Scientist: The surface this nanobody covers combines acidic side chains with small, mostly nonpolar residues, spread over helices, strands and loops. It belongs to a GNAT acetyltransferase domain-containing protein from Haloferacaceae.

The target sequence is: MGTSHDADVRPATGGDLVAVMRLLDAAVLEADAAVVSDRIDEGAVLVADGDGRVVGALVLDADADTAHVDAVAVQTERRGRGIGSALVEAAAASVDGDLTAEFDERVRPFYESLGFDVSAADENSENSDRTRLRGRLRGSR

The starting nanobody is: QVQLVESGGGLVQVGGSLRLSCVVSGSGISFLLIGWYRQAPGKRREMVADIYWNGLAKYAGSVKGRFTISRDNAKKTSYLQMNNVKPEDTGVYYCRLRRKEDYWGQGTQVTVSS

Here is the predicted structure of the unmutated complex.
């Protein structure tokens, strides 16, 4: 049970856009660079910074009532070290309401371990996506 | 319904200090990145300072070393401490919360006099 990791979570800045896009691409996540750039300008992108390198990223879609995790990507070589958890925990702390995410069954244990309430997504899955799950982490009470 | 309310503006002598406050209200408001902008008569609104959820701050070159932005996440409040003010600091100061929509306060007037 590690209490420390070599990556600090911080907001992304304009200089991080390329690194964030590379992480998303490596995770096979479709992302529009203009949209991610806008999210950086909103303070809605978090990065994990390991020794001056961006090794993980989380992109938020922050609405008035809730915030949604649009993407989480961690360098493959760095997975299993708590970086993803640190990103999600920082995102939850940065927003004032509930935090939601959508994911497949394979990552369900990850979100449950962080306290998300998980249910079936009410999304129209027209391609290879058989079943998507939705998680909700309640905001501070 | 997000609301931003600035306060603390007024008359201040050259070289003096003034502290502005911006309170953000509204249910479920994420307080991620908040900034201060200012507008002098006949000029465009310009960035003064930004502060991220983790306290990281950025400043316009014209105020660096003189102004300090801070935030209190529990109170959903940002502060702009203005020190060693100059005549060119005169203007209406606005706070800005950027989300999918930009939210602006109504502004607070700062007037620097000699």
């Amino acid at each position: 049970m590690g209490t420390s990791h070599d990556a600090d979570v911080r907001p992304a800045t304009g200089g991080d856009l390329v690194a964030v896009m590379r992480l998303l691409d490596a995770a096979v996540l479709e992302a529009d660079a203009a949209v991610v750039s806008d999210r950086i300008d909103e303070g809605a992108v978090l990065v994990a910074d390991g020794d001056g390198r961006v090794v993980g990223a989380l992109v938020l879609d922050a609405d008035a009532d809730t915030a949604h995790v649009d993407a989480v990507a961690v360098q493959t070589e760095r997975r299993g070290r708590g970086i993803g958890s640190a990103l999600v925990e920082a995102a939850a702390a940065s927003v004032d309401g509930d935090l939601t995410a959508e994911f497949d069954e394979r990552v369900r244990p990850f979100y449950e371990s962080l306290g998300f309430d998980v249910s079936a997504a009410d999304e129209n899955s027209e391609n290879s996506d058989r079943t998507r799950l939705r998680g909700r982490l309640r905001g501070s009470r | 319904q997000v609301q931003l309310v600035e306060s603390g503006g007024g008359l201040v002598q050259v070289g003096g200090s003034l502290r502005l406050s911006c309170v953000v209200s509204g249910s479920g408001i994420s307080f991620l990145l908040i900034g201060w902008y200012r507008q002098a008569p006949g000029k465009r609104r310009e960035m003064v300072a930004d502060i991220y959820w983790n306290g990281l701050a950025k400043y316009a070159g014209s105020v660096k070393g003189r102004f300090t932005i801070s935030r209190d996440n529990a109170k959903k409040t940002s502060y702009l401490q203005m020190n060693n003010v100059k005549p060119e600091d005169t203007g209406v100061y606005y706070c800005r919360l950027r989300r999918k929509e930009d939210y602006w306060g109504q502004g607070t007037q700062v007037t620097v006099s000699s």

How do they meet?

Colleague: All the structures and binding effects we discuss are predicted rather than measured. The binder's CDR1 lies against target Gly43, Ala44, Ser94 and Val95, CDR2 gathers around target Pro11, and CDR3 meets target Asp41, Glu42 and Asp63.

Scientist: The first candidate has histidine in place of Gly28 in CDR1 and serine in place of Leu56 in CDR2. The glycine grazes target Asp63, Ala64 and Asp65, and the leucine brushes target Pro11 and Thr13. What happens?

Colleague: Predicted binding is much weaker, with no reliable placement of the binder. Histidine may crowd the target loop, though either substitution could be responsible. The starting design remains our template, the best so far and the basis for the next candidate.

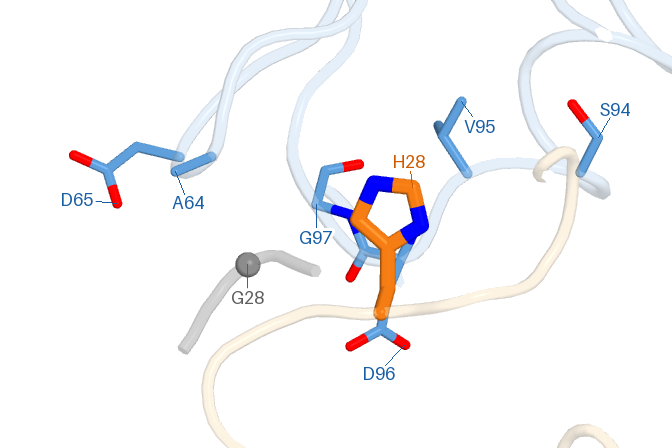
Histidine (orange) in place of Gly28 (gray), overlaid on the template's pose, with target residues including Ala64, Asp65 and Asp96 in blue. Throughout, dashed lines are the polar contacts of just the one model drawn; the description keeps to bonds found in a majority of the models.

Scientist: What about lysine in place of Ser30, which rests on target Val95, and glycine in place of Tyr52, which covers target Pro11 and Gly43?

Colleague: Predicted affinity decreases sharply, and the binding geometry is uncertain. Losing the ring probably removes useful packing, and lysine may fit poorly.

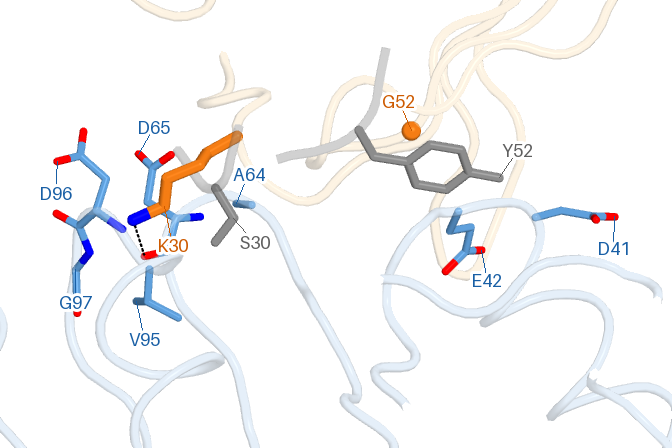
Lysine in place of Ser30 and glycine in place of Tyr52, with target Glu42, Val95 and Asp96.

Scientist: Take valine in place of Ile29 and histidine in place of Arg98. The isoleucine skims target Ala64 and Asp96, while the CDR3 arginine lies against target Asp41 and Glu42.

Colleague: Predicted affinity increases, and this becomes the template. Valine just reaches target Ala64, and histidine only grazes the arginine's partners, so the contacts don't explain the gain.

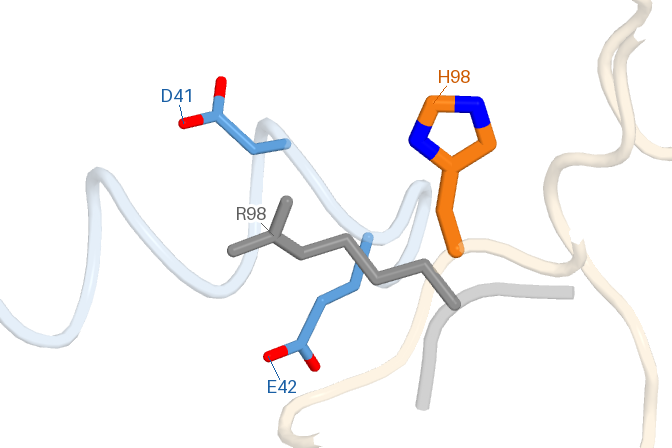
Histidine in place of Arg98, beside target Asp41 and Glu42.

Scientist: And valine in place of Leu32 with tyrosine in place of Leu56? The former leucine sits against target Gly43, Ala44 and Ser94, and the latter brushes target Pro11.

Colleague: The pair is predicted to destabilize the complex greatly. Valine keeps only target Gly43, tyrosine finds no lasting partner, and binder Trp53 loses target Arg10. Valine is plausibly too short for this patch.

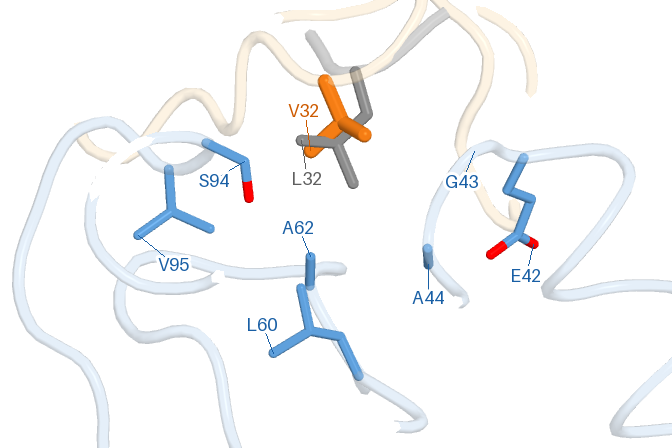
Valine in place of Leu32, with target Gly43, Ala44 and Ser94.

Scientist: Suppose we have aspartate in place of Ser30, next to target Val95, and glycine in place of Leu33, which contacts target Glu42 and Gly43.

Colleague: Predicted binding is far weaker, with no dependable pose. Glycine presumably gives up nonpolar packing, while aspartate brings negative charge toward an acidic surface.

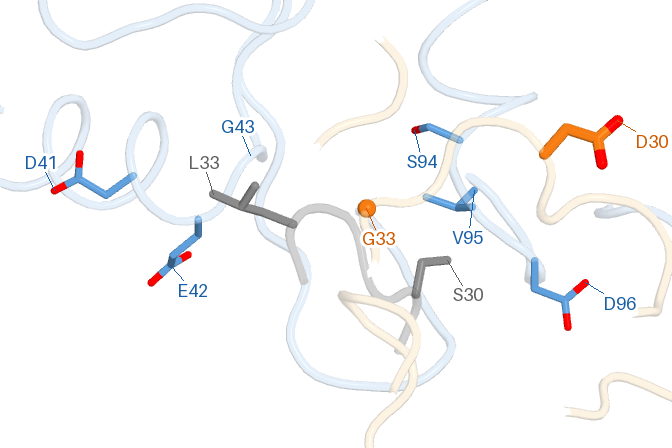
Glycine in place of Leu33 and aspartate in place of Ser30, with target Glu42, Gly43 and Val95.

Scientist: How about phenylalanine in place of Tyr52 and serine in place of Asn54? Both original residues touch target Pro11, and the tyrosine also meets target Gly43.

Colleague: Predicted affinity is essentially unchanged, so the template stays. Those contacts persist, and phenylalanine adds target Thr13. The ring seems to matter more than its hydroxyl, as suits packing against proline.

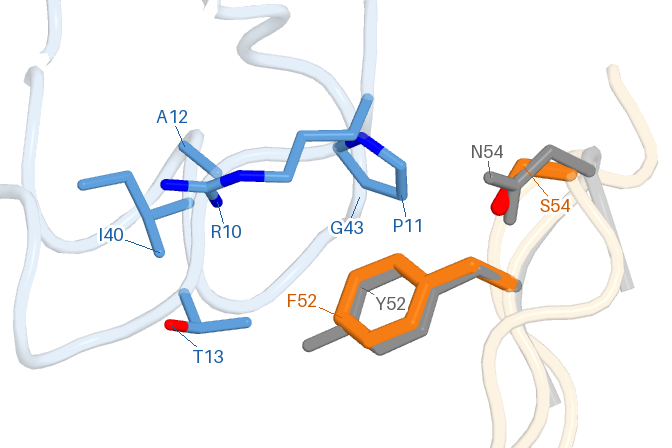
Phenylalanine in place of Tyr52 and serine in place of Asn54, with target Pro11, Thr13 and Gly43.

Scientist: Next is tryptophan in place of Ser30, which touches target Val95, with valine in place of Leu32, which covers target Gly43, Ala44 and Ser94.

Colleague: There is a large decrease in predicted affinity, and no trustworthy arrangement emerges. Tryptophan may be too bulky, and valine again too short.

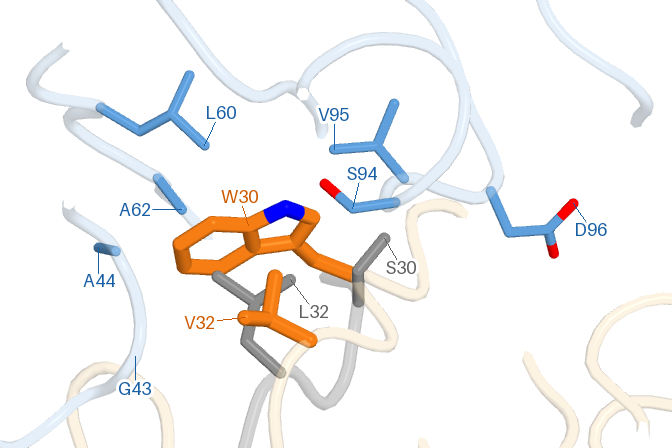
Tryptophan in place of Ser30 and valine in place of Leu32, with target Gly43, Ser94 and Val95.

Scientist: What of arginine in place of Gly26 in CDR1 and serine in place of Asp102 in CDR3? Neither original residue consistently touches the target.

Colleague: Together they are predicted to stabilize the complex, and both enter the template. Arginine forms a salt bridge with target Asp65, and binder Gly28 gains a backbone hydrogen bond to target Asp96. Both substitutions make the binder more positive, which probably suits this surface.

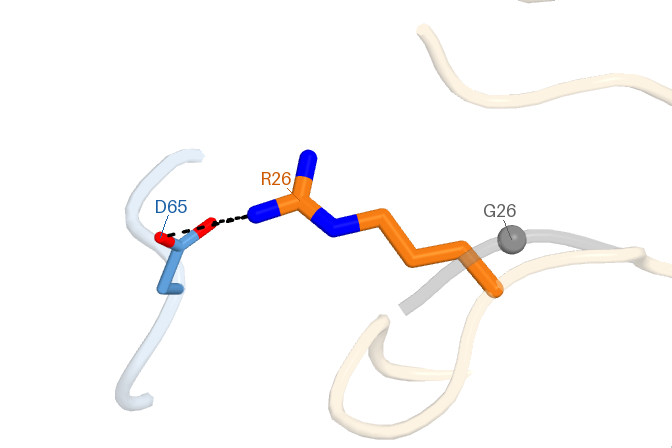
Arginine in place of Gly26, with target Asp65.

Scientist: Then consider phenylalanine in place of Arg26, the partner of target Asp65, and arginine in place of Tyr52, over target Pro11 and Gly43.

Colleague: Predicted binding becomes much weaker, and the pose is unresolved. Phenylalanine cannot form a salt bridge, and arginine likely replaces the ring poorly.

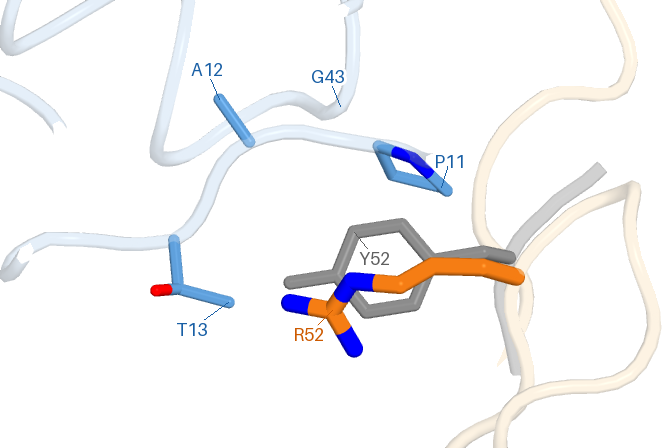
Arginine in place of Tyr52, with target Pro11 and Gly43.

Scientist: Another candidate has serine in place of Gly28 and methionine in place of Arg99. The glycine's backbone hydrogen-bonds to target Asp96, and the arginine to the backbone of target Ala62.

Colleague: Predicted binding is about the same, and the template is kept. Serine makes only glancing contacts, methionine lies on target Asp63, and binder Val29 gains packing and a backbone hydrogen bond with target Ala64. However, binder Ser30 leaves target Val95, and binder Lys100 loses its bond to target Glu42 and nears target Arg39. The gains and losses may cancel.

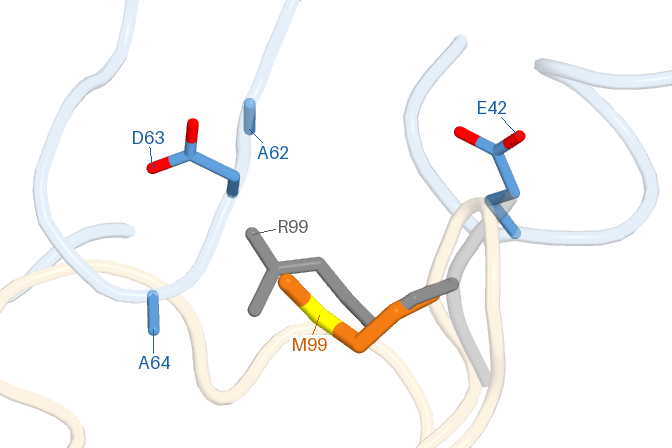
Methionine in place of Arg99, with target Ala62 and Asp63.

Scientist: What follows from glycine in place of Ser30, against target Val95, and arginine in place of Lys100, whose backbone hydrogen-bonds to target Glu42?

Colleague: Predicted binding is stronger, making this the template. Arginine keeps that bond, though near the like charge of target Arg39. Glycine only skims target Ala62, but binder Val29 now settles against target Ala62, Thr66 and Ala67. Perhaps glycine lets the loop reseat, outweighing three losses: binder Arg26's bridge to target Asp65, binder Gly28's bond to target Asp96 and binder Trp53's contact with target Arg10. Neither substitution can be credited alone.

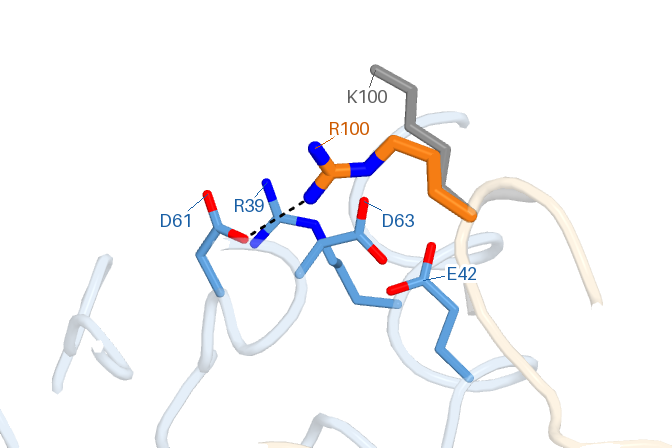
Arginine in place of Lys100, with target Arg39 and Glu42.

Scientist: And proline in place of Arg99, now salt-bridged to target Asp63, with glycine in place of Arg100, bonded to target Glu42?

Colleague: Predicted affinity decreases steeply, leaving no convincing pose. Proline removes the charge and restricts the backbone while glycine loosens it, so CDR3 may lose its shape.

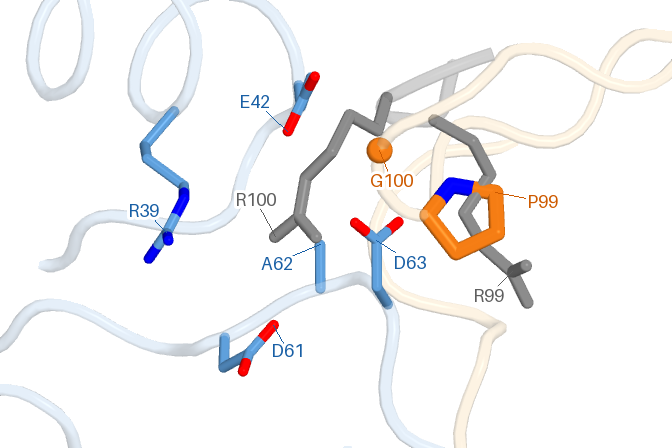
Proline in place of Arg99 and glycine in place of Arg100, with target Arg39, Glu42 and Asp63.

Scientist: Consider phenylalanine in place of Tyr52, on target Pro11 and Gly43, with tryptophan in place of Arg99, paired with target Asp63.

Colleague: This is predicted to destabilize the complex severely. Phenylalanine retains the ring's contacts, while tryptophan trades the salt bridge for packing and a hydrogen bond to target Ala62's backbone. Binder Val29 loses target Thr66 and Ala67, and its backbone bond moves from target Asp96 to Ala64. Since an earlier candidate tolerates this phenylalanine, tryptophan is the likelier cause.

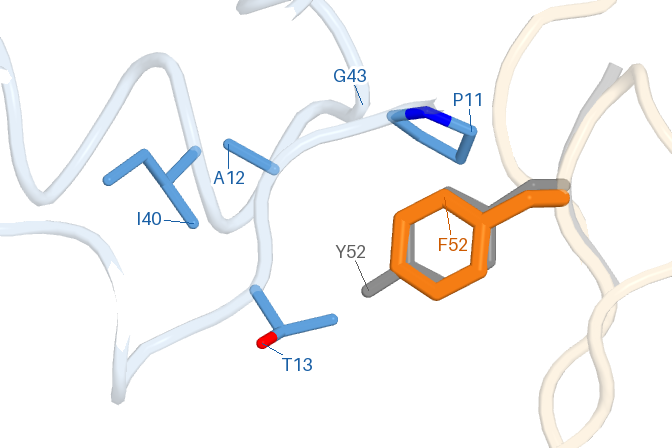
Phenylalanine in place of Tyr52, with target Pro11, Thr13 and Gly43.

Scientist: What about phenylalanine in place of both Leu32 and Arg99? The leucine covers target Gly43, Ala44 and Ser94, and the arginine bridges to target Asp63.

Colleague: Predicted binding is far weaker. The ring at 32 adds target Leu60, Ala62 and Val95 but loses Ser94, the ring at 99 rests on target Ala62 and Asp63, and binder His98 gains contacts, including a hydrogen bond to target Asp38. Yet the salt bridge goes, as do binder Val29's backbone bond and some packing by binder Leu33 and Lys76. The rings may displace more valuable interactions.

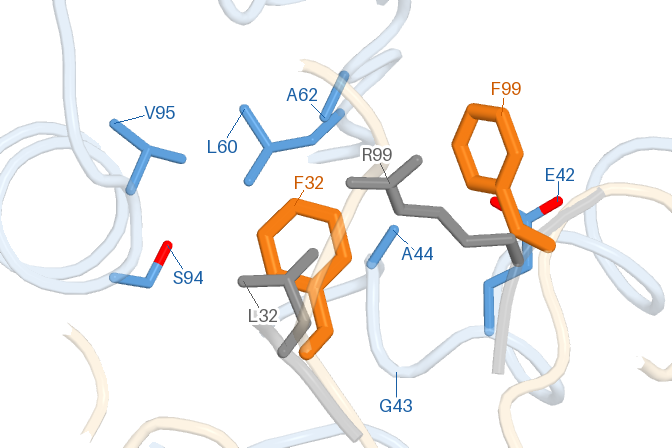
Phenylalanine in place of Leu32 and Arg99, with target Gly43, Leu60, Ala62 and Val95.

Scientist: Now take glycine in place of Val29 and arginine in place of His98. The valine contacts target Ala62, Asp65, Thr66, Ala67 and Asp96, while the histidine grazes target Asp41 and Glu42.

Colleague: Predicted affinity decreases greatly. Glycine makes backbone hydrogen bonds with target Asp65 and Asp96, and arginine bonds to target Asp41's backbone. But the valine's packing disappears, binder Arg99 loses its salt bridge, and binder Arg100 swaps target Glu42 for Asp63. Added hydrogen bonds apparently cannot compensate.

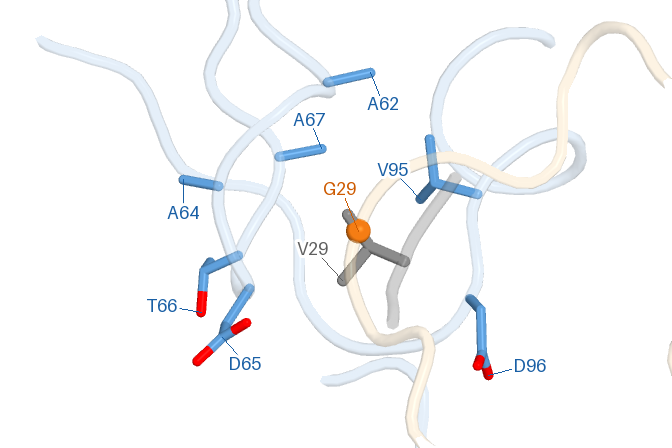
Glycine in place of Val29, with target Ala62, Asp65, Thr66 and Asp96.

Scientist: How does threonine in place of Tyr52 fare with tyrosine in place of Arg100? The original ring covers target Pro11 and Gly43, and the arginine bonds to target Glu42 near target Arg39.

Colleague: Predicted binding is much weaker, and the binder cannot be placed reliably. Losing the ring at 52 may outweigh any relief of charge repulsion, though the new tyrosine could also hurt.

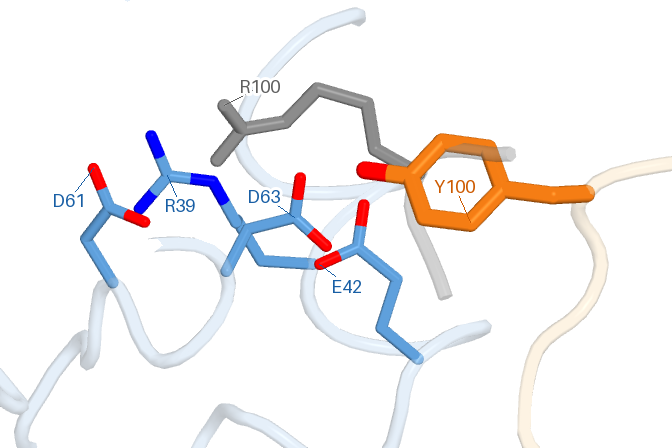
Tyrosine in place of Arg100, overlaid on the template's pose, with target Arg39 and Glu42.

Scientist: And phenylalanine in place of Leu32, against target Gly43, Ala44 and Ser94, with leucine in place of Lys58, which just reaches target Thr13 from CDR2?

Colleague: These are predicted to destabilize the complex substantially. The ring keeps those contacts and adds target Leu60, Ala62 and Val95, while the new leucine has no stable partner. Binder Val29 again loses its backbone bond to target Asp96, suggesting that bulk at 32 disturbs CDR1. Losing the lysine's charge may contribute.

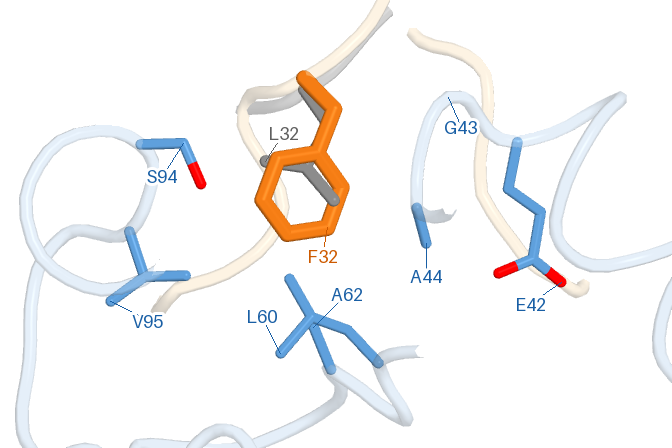
Phenylalanine in place of Leu32, with target Ala44, Leu60, Ser94 and Val95.

Scientist: Which design is best overall?

Colleague: The template carrying Arg26, Val29, Gly30, His98, Arg100 and Ser102. Its predicted binding is far stronger than the starting nanobody's, and its interface is modelled with confidence.

Its sequence is: QVQLVESGGGLVQVGGSLRLSCVVSRSGVGFLLIGWYRQAPGKRREMVADIYWNGLAKYAGSVKGRFTISRDNAKKTSYLQMNNVKPEDTGVYYCRLHRRESYWGQGTQVTVSS

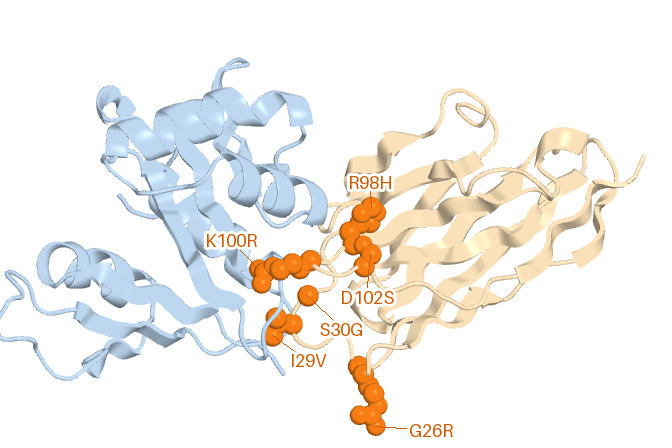
The whole final complex, with the target pale blue, the binder pale orange and side chains that differ from the start as orange spheres.

Scientist: So what does this target want from a binder?

Colleague: The substitutions come in pairs, so individual preferences are inferences. In CDR1, the predictions favor valine at 29, lying against target Ala62, Thr66 and Ala67 with a backbone bond to target Asp96, then glycine at 30 and leucines at 32 and 33 around target Gly43. In CDR2 they favor an aromatic ring at 52, joining binder Trp53 and Asn54 on target Pro11. Positive charge appears to complement the acidic residues, with binder Arg99 pairing with target Asp63 and framework Lys76 with target Asp96, while the backbone at 100 bonds to target Glu42.

The predictions argue against stripping the side chains at 29 or 33, bulky or charged residues at 30, shrinking or enlarging 32, losing the ring at 52, and proline or aromatics at 99. Extra contacts seem to offer little when they dislodge the packing and bonds already there.